The target was an ImmA/IrrE family metallo-endopeptidase from Cyanophyceae, possibly a single domain of it.

Target sequence: MEWQAQYFASCLLMPKHILEEKRYKYDLTNWKDLYKMKDEFGVTISNLVHRLKSLNWIVHDPNSKQIYLGEAVPSRKKE

Starting antibody Fv, numbered sequentially along its heavy (H:) and light (L:) chains: VH: QVQLKQSGPGLVAPSQSLSITCTVSGFSLSRAAVSWVRQPPGKGLEWLGVIYGGGSPDYNSALKSRLTISKDNSKSQVFLKMNSLQSEDTARYYCASEYYLPEKEIYWGQGTSVTVSA VL: DVLMTQSPLSLPVSLGDQASISCRSSQSDDEDDDLNYVEWYLQKPGQSPKLLIYKNSIQASGVPNRFSGSGSGTDFTLKISRVEAEDLGVYYCFQSGEDTDTFGGGTKLEIK

Here is the predicted structure of the unmutated complex.
């Protein structure tokens, strides 16, 4: 129940299609860019990171600041 | 094995530019961030900036106007450029990278000693 | 930017003593600091810094159990339960944050 509610709220606050529209603006491996991105959605940095991990757009071990791009990450091309 | 090897000049005239190359092996620059750190003689460590796996840099705000960090993934090279050097820029300059798997490790270049003198 | 204030600047000890080094962050208000990490490094003369502790309290690979990190919020501590000769050198705290990364000023651990 708690997991399902958190997942559902995450999808409402950060819809995939909106994230895709904003993808080209940001380097998802750069924490400074992630902080800018989370401000646009009005969420916490933890909320954004968890959402991007759940979409397989990034891979991130919480014990490290390293971020890798995940298999499902959209292209960064605007055009 | 992970290695970071630095090259660049050791003596720089005032107001000139510094360029240091960090050549990495044992990992892909597209996957890992590389940071730059300096240490003036007898003093502490100062973080200069980072270039992330995705290619964007971040800089120490006090030095941002004089710093450029860039890379060439195909050559496994990261570049530090600093303009308008003054005597207080005399330091040992390091590149460093985190390698996480299987456990967190920080790998450092050997350092480049830079002296700014007339 | 984050300012890391480290104390003491010099810490003379006898071998076998417990040592305690403090670091205080000027960290800005942050809704979620799970991604703001304090790390501890030891630098011996002529060497590159060596990671001891990351994410406030996790020991790095190969680091003896006598090293422990603790703290949260703005106050962080590194403890060495029994100082050995190989522990001497300069210790730095380091905070990784949302904008920039910052080292503390250093603490020299030395035999009195």
């Amino acid at each position: 129940m708690e997991w399902q509610a958190q997942y559902f709220a995450s999808c409402l606050l950060m819809p995939k299609h909106i994230l895709e529209e904003k993808r080209y603006k940001y380097d998802l491996t750069n924490w400074k860019d992630l902080y800018k991105m989370k401000d646009e959605f009005g969420v916490t940095i933890s909320n954004l990171v968890h959402r991007l991990k759940s979409l397989n757009w990034i891979v991130h071990d919480p014990n490290s600041k390293q971020i890798y791009l995940g298999e499902a990450v959209p292209s960064r091309k605007k055009e | 094995q992970v290695q970071l090897k630095q090259s660049g000049p050791g003596l720089v005239a005032p107001s000139q530019s510094l360029s240091i190359t960090c050549t990495v092996s044992g990992f892909s620059l597209s996957r890992a961030a590389v940071s730059w750190v300096r240490q003036p003689p007898g003093k502490g460590l100062e973080w200069l900036g980072v270039i992330y796996g995705g290619g964007s840099p971040d800089y120490n705000s006090a030095l941002k106007s004089r710093l450029t960090i860039s890379k060439d993934n195909s050559k496994s090279q990261v570049f530090l450029k600093m303009n308008s050097l003054q005597s207080e820029d005399t330091a040992r300059y390091y590149c460093a990278s985190e390698y996480y798997l299987p456990e967190k490790e920080i790998y450092w270049g050997q350092g480049t000693s830079v002296t700014v003198s007339a | 930017d984050v300012l890391m204030t480290q104390s003491p600047l010099s810490l003379p000890v006898s071998l076998g003593d417990q040592a305690s080094i403090s670091c205080r962050s000027s960290q800005s208000d942050d809704e979620d600091d799970d991604l703001n990490y304090v790390e501890w490094y030891l630098q011996k003369p002529g060497q590159s810094p060596k990671l001891l502790i990351y994410k406030n309290s996790i020991q790095a690979s190969g680091v003896p159990n006598r090293f422990s990190g603790s703290g949260s919020g703005t106050d962080f501590t590194l403890k060495i339960s029994r100082v050995e000769a190989e522990d001497l050198g300069v210790y730095y705290c380091f905070q990784s944050g949302e904008d920039t990364d910052t080292f503390g000023g250093g603490t020299k651990l030395e035999i009195k």

All structures and binding outcomes here were predicted by computation, and none was measured.

## Variant 1: H:Gly54Arg

The H:Gly54Arg variant was predicted to bind far more weakly than the parent sequence, here the starting design, and was dropped. In CDR-H2, the glycine backbone had hydrogen-bonded to target Thr29. With arginine, the complex could not be modelled reliably. Glycine fits tight spaces and backbone angles that other residues resist, so this turn may have had no room for a long side chain.

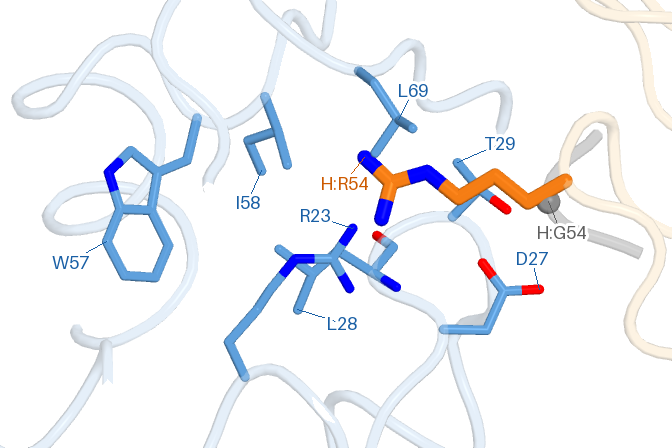
H:Gly54Arg laid onto the parent pose, with the old residue gray, the new one orange, and target residues including Asp27, Leu28 and Thr29 blue. Each close-up shows one of several predicted models, with close polar atoms joined by dashes; the description keeps to bonds found in a majority of the models.

## Variant 2: H:Glu98Arg

In the predictions, H:Glu98Arg performed on par with the parent sequence and was not kept. This CDR-H3 glutamate had hydrogen-bonded to target Ser64 and met target Gln66 through packing and a backbone hydrogen bond. Arginine made no lasting contact. H:Tyr100 also exchanged target Asp61 and Asn63 for Tyr68, while H:Glu103 took up target Ser64 and Gln66, which may have compensated for the loss.

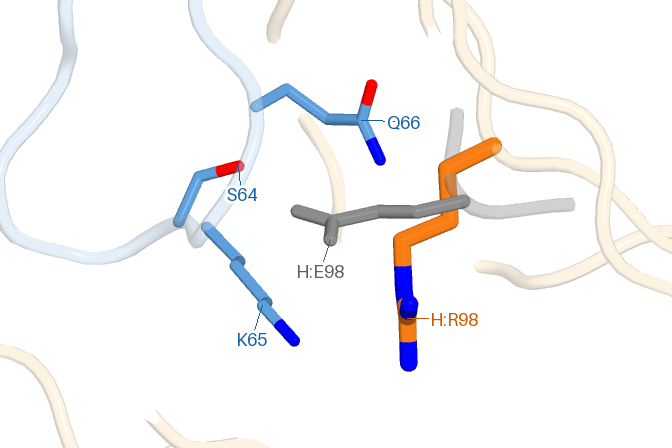
H:Glu98Arg beside target Ser64, Lys65 and Gln66.

## Variant 3: H:Tyr52Asp

The H:Tyr52Asp variant was computed to bind much less tightly than the parent sequence and was discarded. The CDR-H2 tyrosine had rested against target Thr29 and Asn30, whereas the variant had no dependable binding orientation. Aspartate probably failed to replace the broad ring surface, and its charge may have been unwelcome near target Asp27.

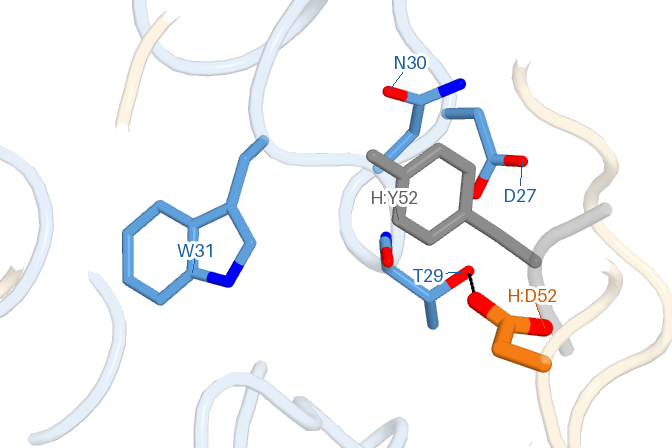
H:Tyr52Asp with target Asp27, Thr29, Asn30 and Trp31.

## Variant 4: L:Asp34Asn

Next to the parent sequence, L:Asp34Asn was predicted to bind about equally well, so aspartate stayed. Both residues only grazed target Ser46 from CDR-L1, and elsewhere H:Tyr100 lost its hydrogen bond to target Asp61. Because asparagine preserves aspartate's shape while removing its charge, the result suggested that this charge mattered little.

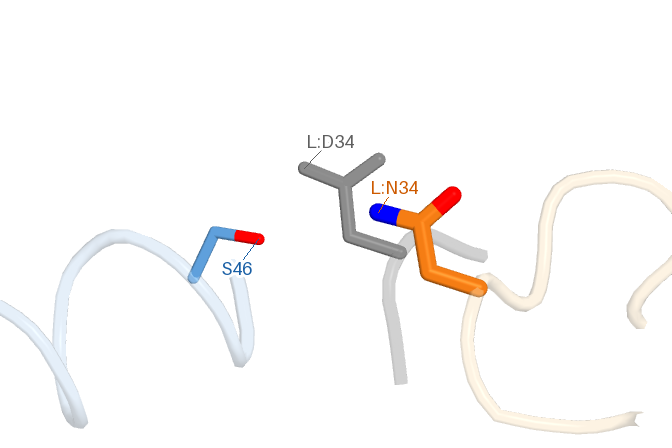
L:Asp34Asn near target Ser46.

## Variant 5: H:Gly55Leu

Modelled binding was far weaker for H:Gly55Leu than for the parent sequence, and glycine was retained. Its backbone had hydrogen-bonded to target Asp27, but no trustworthy complex emerged with leucine. As at the neighbouring glycine, a bulky side chain may have distorted the CDR-H2 turn or held it away from the target loop.

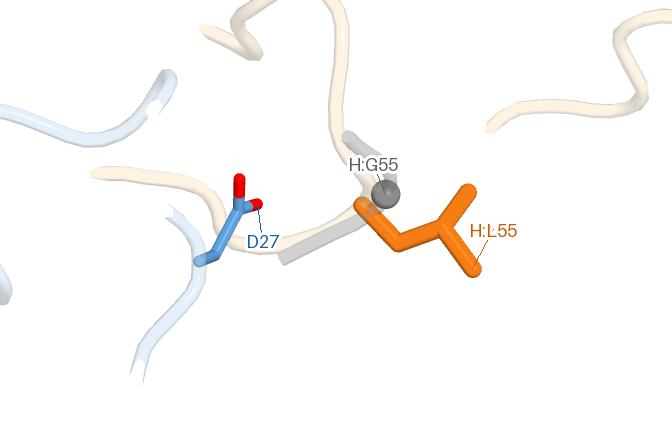
H:Gly55Leu beside target Asp27.

## Variant 6: L:Asp34Tyr

Against the target, L:Asp34Tyr performed better than the parent sequence in the predictions and was carried forward. Where aspartate had merely brushed target Ser46, tyrosine packed against target Trp31, Ile45, Ser46, Val49 and His60. Target Tyr35 also gained a hydrogen bond from L:Asp32 and packing from L:Leu35. Since removing the charge with asparagine had changed little, the benefit probably came from a large ring reaching this mostly hydrophobic patch.

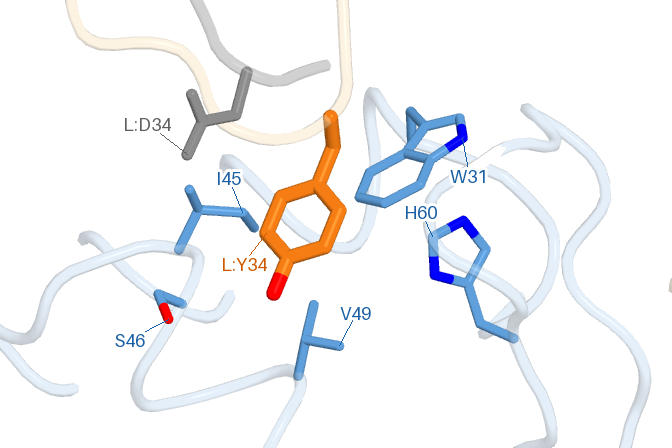
L:Asp34Tyr with target Trp31, Ile45, Ser46, Val49 and His60, the earlier binder laid onto the new pose.

## Variant 7: L:Glu98Arg

The L:Glu98Arg variant was expected to bind about as tightly as the parent sequence, which now carried L:Tyr34, and was not adopted. Both CDR-L3 side chains leaned on target Tyr35, suggesting that this packing did not depend on charge. Arginine brought a positive charge close to target Lys38, while L:Tyr54 gained contact with target Asn63. These effects may have been small or may have cancelled.

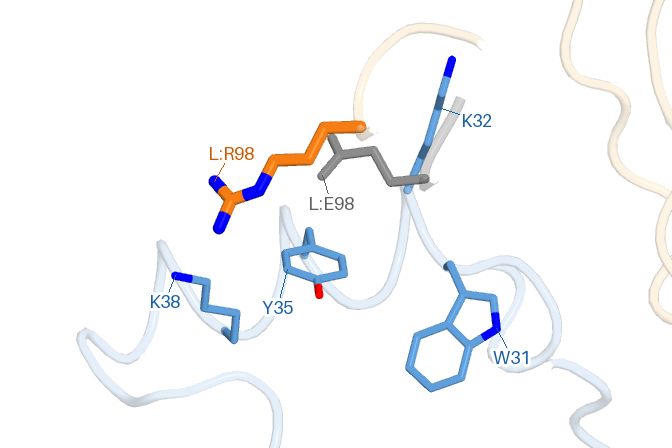
L:Glu98Arg with target Trp31, Lys32, Tyr35 and Lys38.

## Variant 8: H:Tyr100Phe

H:Tyr100Phe and the parent sequence were modelled as binding about equally well, and tyrosine remained. Removing the hydroxyl cost this CDR-H3 residue its hydrogen bond to target Asp61, but the ring still lay against target Asp61, Asn63 and Ser64. That bond apparently contributed little, as often happens when water can satisfy the same groups.

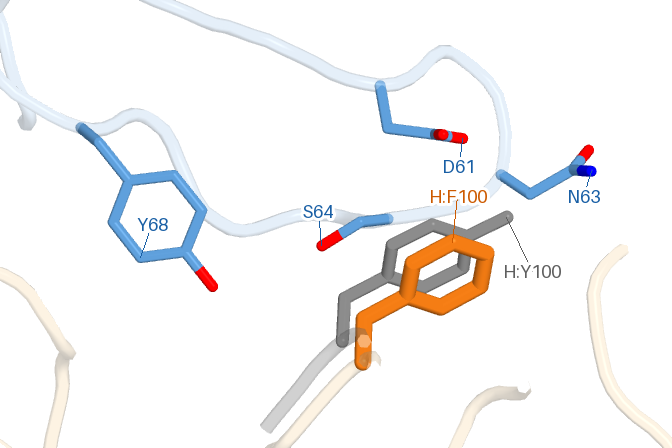
H:Tyr100Phe with target Asp61, Asn63, Ser64 and Tyr68.

## Variant 9: H:Gly55Lys

Compared with the parent sequence, H:Gly55Lys had far weaker predicted binding and was rejected. Glycine had supplied a backbone hydrogen bond to target Asp27, and the lysine variant could not be placed with confidence. Although lysine might have paired with that aspartate, it fared like leucine. This pointed to a need for glycine's size or flexibility that a complementary charge could not meet.

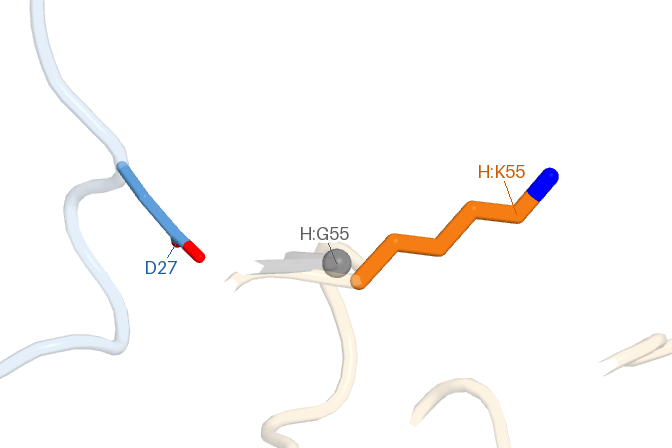
H:Gly55Lys laid onto the parent pose near target Asp27.

## Variant 10: H:Tyr100His

The computed performance of H:Tyr100His was on par with the parent sequence, which stayed unchanged. Histidine preserved the hydrogen bond to target Asp61 and the packing against target Asn63 and Ser64, although it no longer packed against the aspartate. A smaller, more polar ring therefore seemed adequate beside this polar loop.

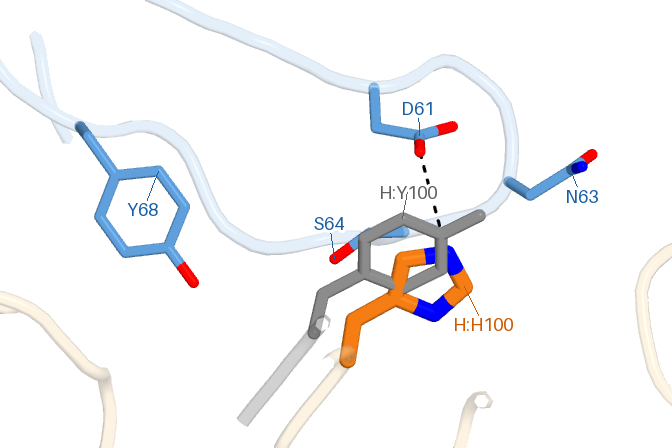
H:Tyr100His beside target Asp61, Asn63, Ser64 and Tyr68.

## Variant 11: H:Asp58Asn

The H:Asp58Asn variant was predicted to bind more tightly than the parent sequence and replaced it. In the parent, this CDR-H2 aspartate had packed against target Lys32 and formed a salt bridge with it. Asparagine kept the packing, gave up the bridge and hydrogen-bonded to target Asn30. H:Tyr52 also gained contact with target Trp31.

An amide can both donate and accept hydrogen bonds, and it costs less to remove from water than a carboxylate. Those properties, together with the added packing, may have outweighed the lost charge pair.

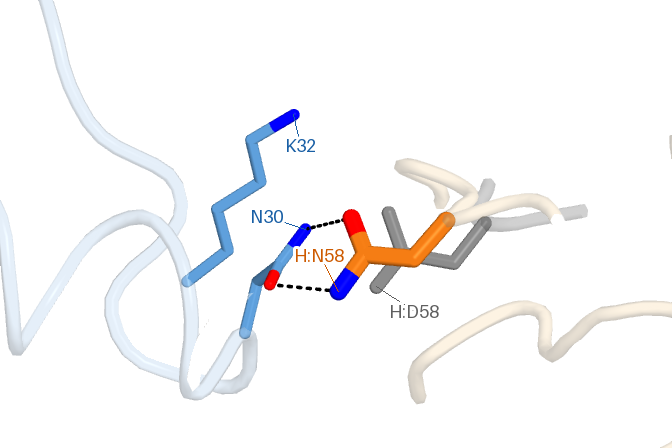
H:Asp58Asn with target Asn30 and Lys32.

## Variant 12: L:Asp32Glu

L:Asp32Glu was computed to bind about as well as the parent sequence, now carrying L:Asp34Tyr + H:Asp58Asn, and was set aside. This CDR-L1 aspartate had engaged target Ile45 and Ser46 in the starting design, but by this stage it only skimmed Ile45. Glutamate did the same, so its extra length found no new partner. H:Tyr52 lost its packing against target Trp31 without an evident penalty.

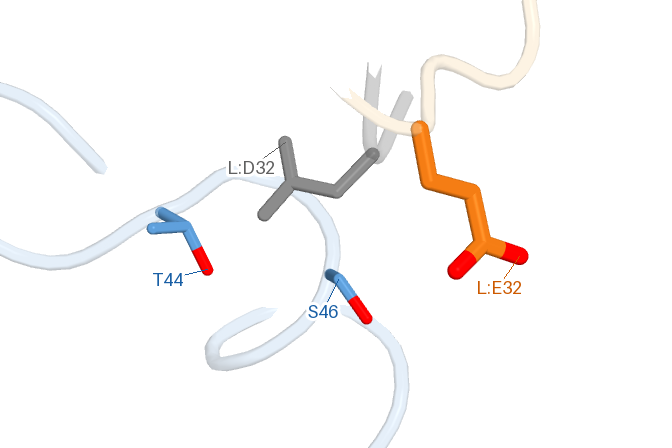
L:Asp32Glu near target Thr44 and Ser46.

## Variant 13: H:Ser56Lys

Predicted binding for H:Ser56Lys fell far below that of the parent sequence, so serine was kept. This CDR-H2 residue had nestled against target Asp27, bonded to it through the backbone, and made further hydrogen bonds to target Asp27 and Asn30. Lysine left no credible bound arrangement. Its long side chain probably could not reproduce the close network of a small hydroxyl, even with an acidic partner nearby.

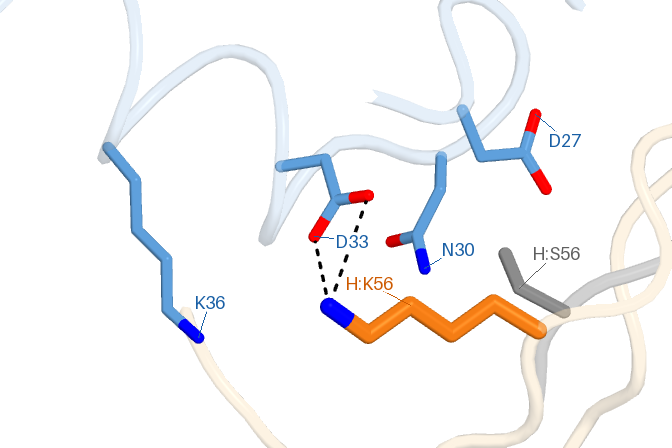
H:Ser56Lys with target Asp27, Asn30, Asp33 and Lys36.

## Variant 14: L:Tyr54Ile

As modelled, L:Tyr54Ile performed on par with the parent sequence and was not taken forward. The framework tyrosine had packed against target Asn63, which isoleucine scarcely reached, and neighbouring L:Lys55 lost its hydrogen bond to the same residue. These light-chain contacts with target Asn63 thus appeared dispensable.

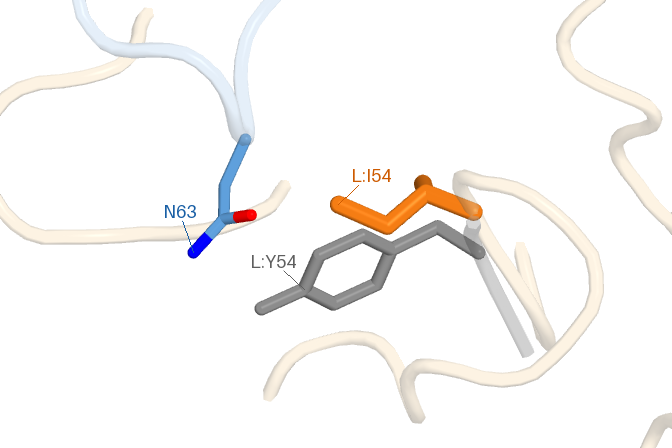
L:Tyr54Ile beside target Asn63.

## Variant 15: H:Tyr100Asp

The H:Tyr100Asp variant was expected to bind about as tightly as the parent sequence, which was retained. Tyrosine's packing against target Asp61, Asn63 and Ser64 gave way to a hydrogen bond with Ser64 and packing against Gln66. H:Glu98 lost its hold on target Ser64, and H:Tyr52 its contact with target Trp31. Together with the phenylalanine and histidine results, this suggested a permissive position where even the ring was optional.

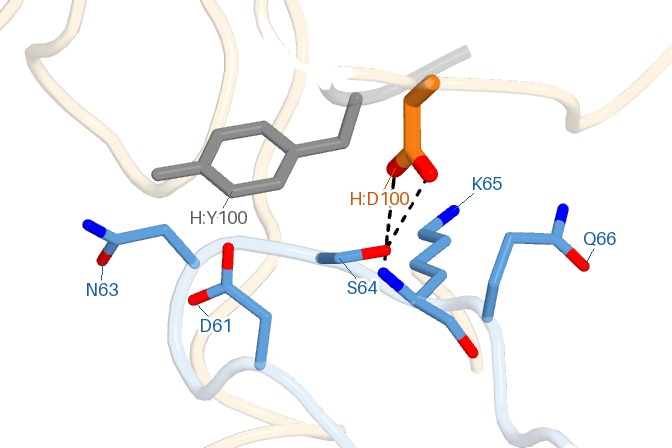
H:Tyr100Asp with target Asp61, Asn63, Ser64, Lys65 and Gln66.

## Variant 16: L:Thr100Glu

Next to the parent sequence, L:Thr100Glu was predicted to bind about equally well and was left out. Neither residue made a persistent target contact from this CDR-L3 position, so the added charge presumably had little to act on.

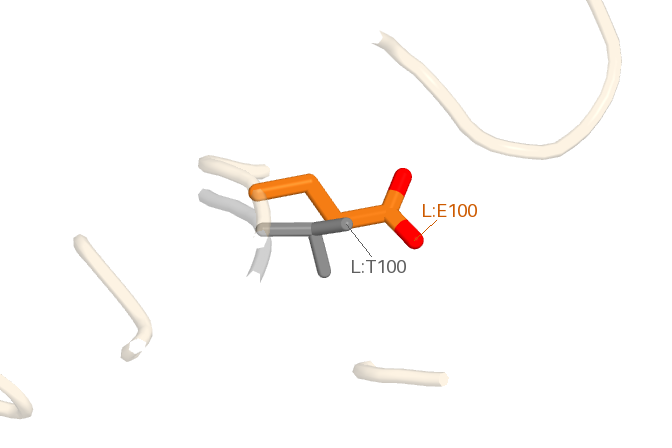
L:Thr100Glu, with no target residue near enough to be drawn.

## Variant 17: H:Tyr52Trp

The H:Tyr52Trp variant had tighter computed binding than the parent sequence and was accepted. Tryptophan maintained tyrosine's packing against target Thr29, Asn30 and Trp31 and added a hydrogen bond to Asn30. Its indole offers a broader face and an NH donor, which plausibly suited this partly polar surface. The large predicted loss with aspartate was also consistent with a need for an aromatic ring here.

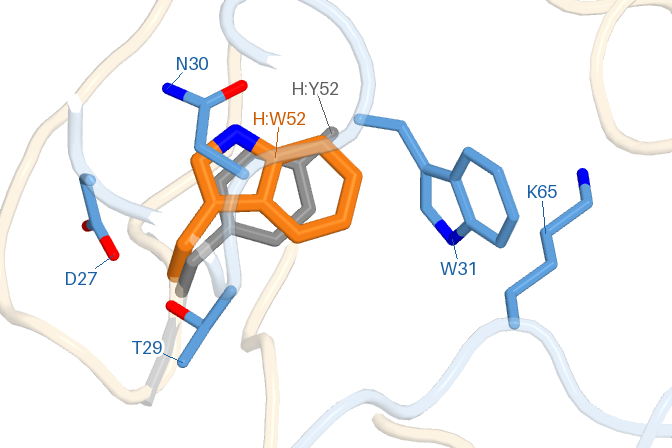
H:Tyr52Trp with target Asp27, Thr29, Asn30, Trp31 and Lys65.

The best design overall was L:Asp34Tyr + H:Asp58Asn + H:Tyr52Trp. It was predicted to bind far better than the starting antibody, and its interface was modelled with confidence.

Final sequence: VH: QVQLKQSGPGLVAPSQSLSITCTVSGFSLSRAAVSWVRQPPGKGLEWLGVIWGGGSPNYNSALKSRLTISKDNSKSQVFLKMNSLQSEDTARYYCASEYYLPEKEIYWGQGTSVTVSA VL: DVLMTQSPLSLPVSLGDQASISCRSSQSDDEDDYLNYVEWYLQKPGQSPKLLIYKNSIQASGVPNRFSGSGSGTDFTLKISRVEAEDLGVYYCFQSGEDTDTFGGGTKLEIK

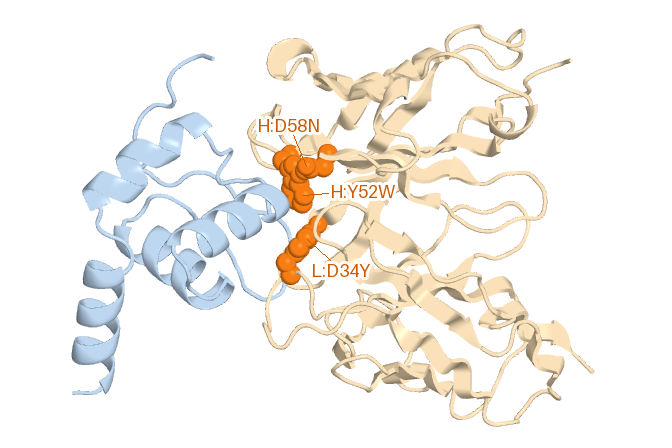
The whole final complex, with the target pale blue, the binder pale orange, and the side chains of L:Tyr34, H:Asn58 and H:Trp52 as orange spheres.

Above all, the predictions favored a close fit between CDR-H2 and the target stretch from Asp27 to Lys32. That meant a large aromatic at H:52, preferably tryptophan, glycines at H:54 and H:55, a small hydrogen-bonding serine at H:56, and a neutral amide at H:58. They also favored tyrosine over a short polar residue at L:34, although of its initial packing partners only target Trp31 remained in the final model.

Contacts with the target loop from Asp61 to Tyr68 were more forgiving where tested, as H:98, H:100 and L:54 accepted substitutions with little predicted change. The same held at L:32, L:98 and L:100. What the predictions argued against was trading the H:52 ring for a small acid, or putting long side chains at H:54, H:55 or H:56, even when their charge complemented target Asp27.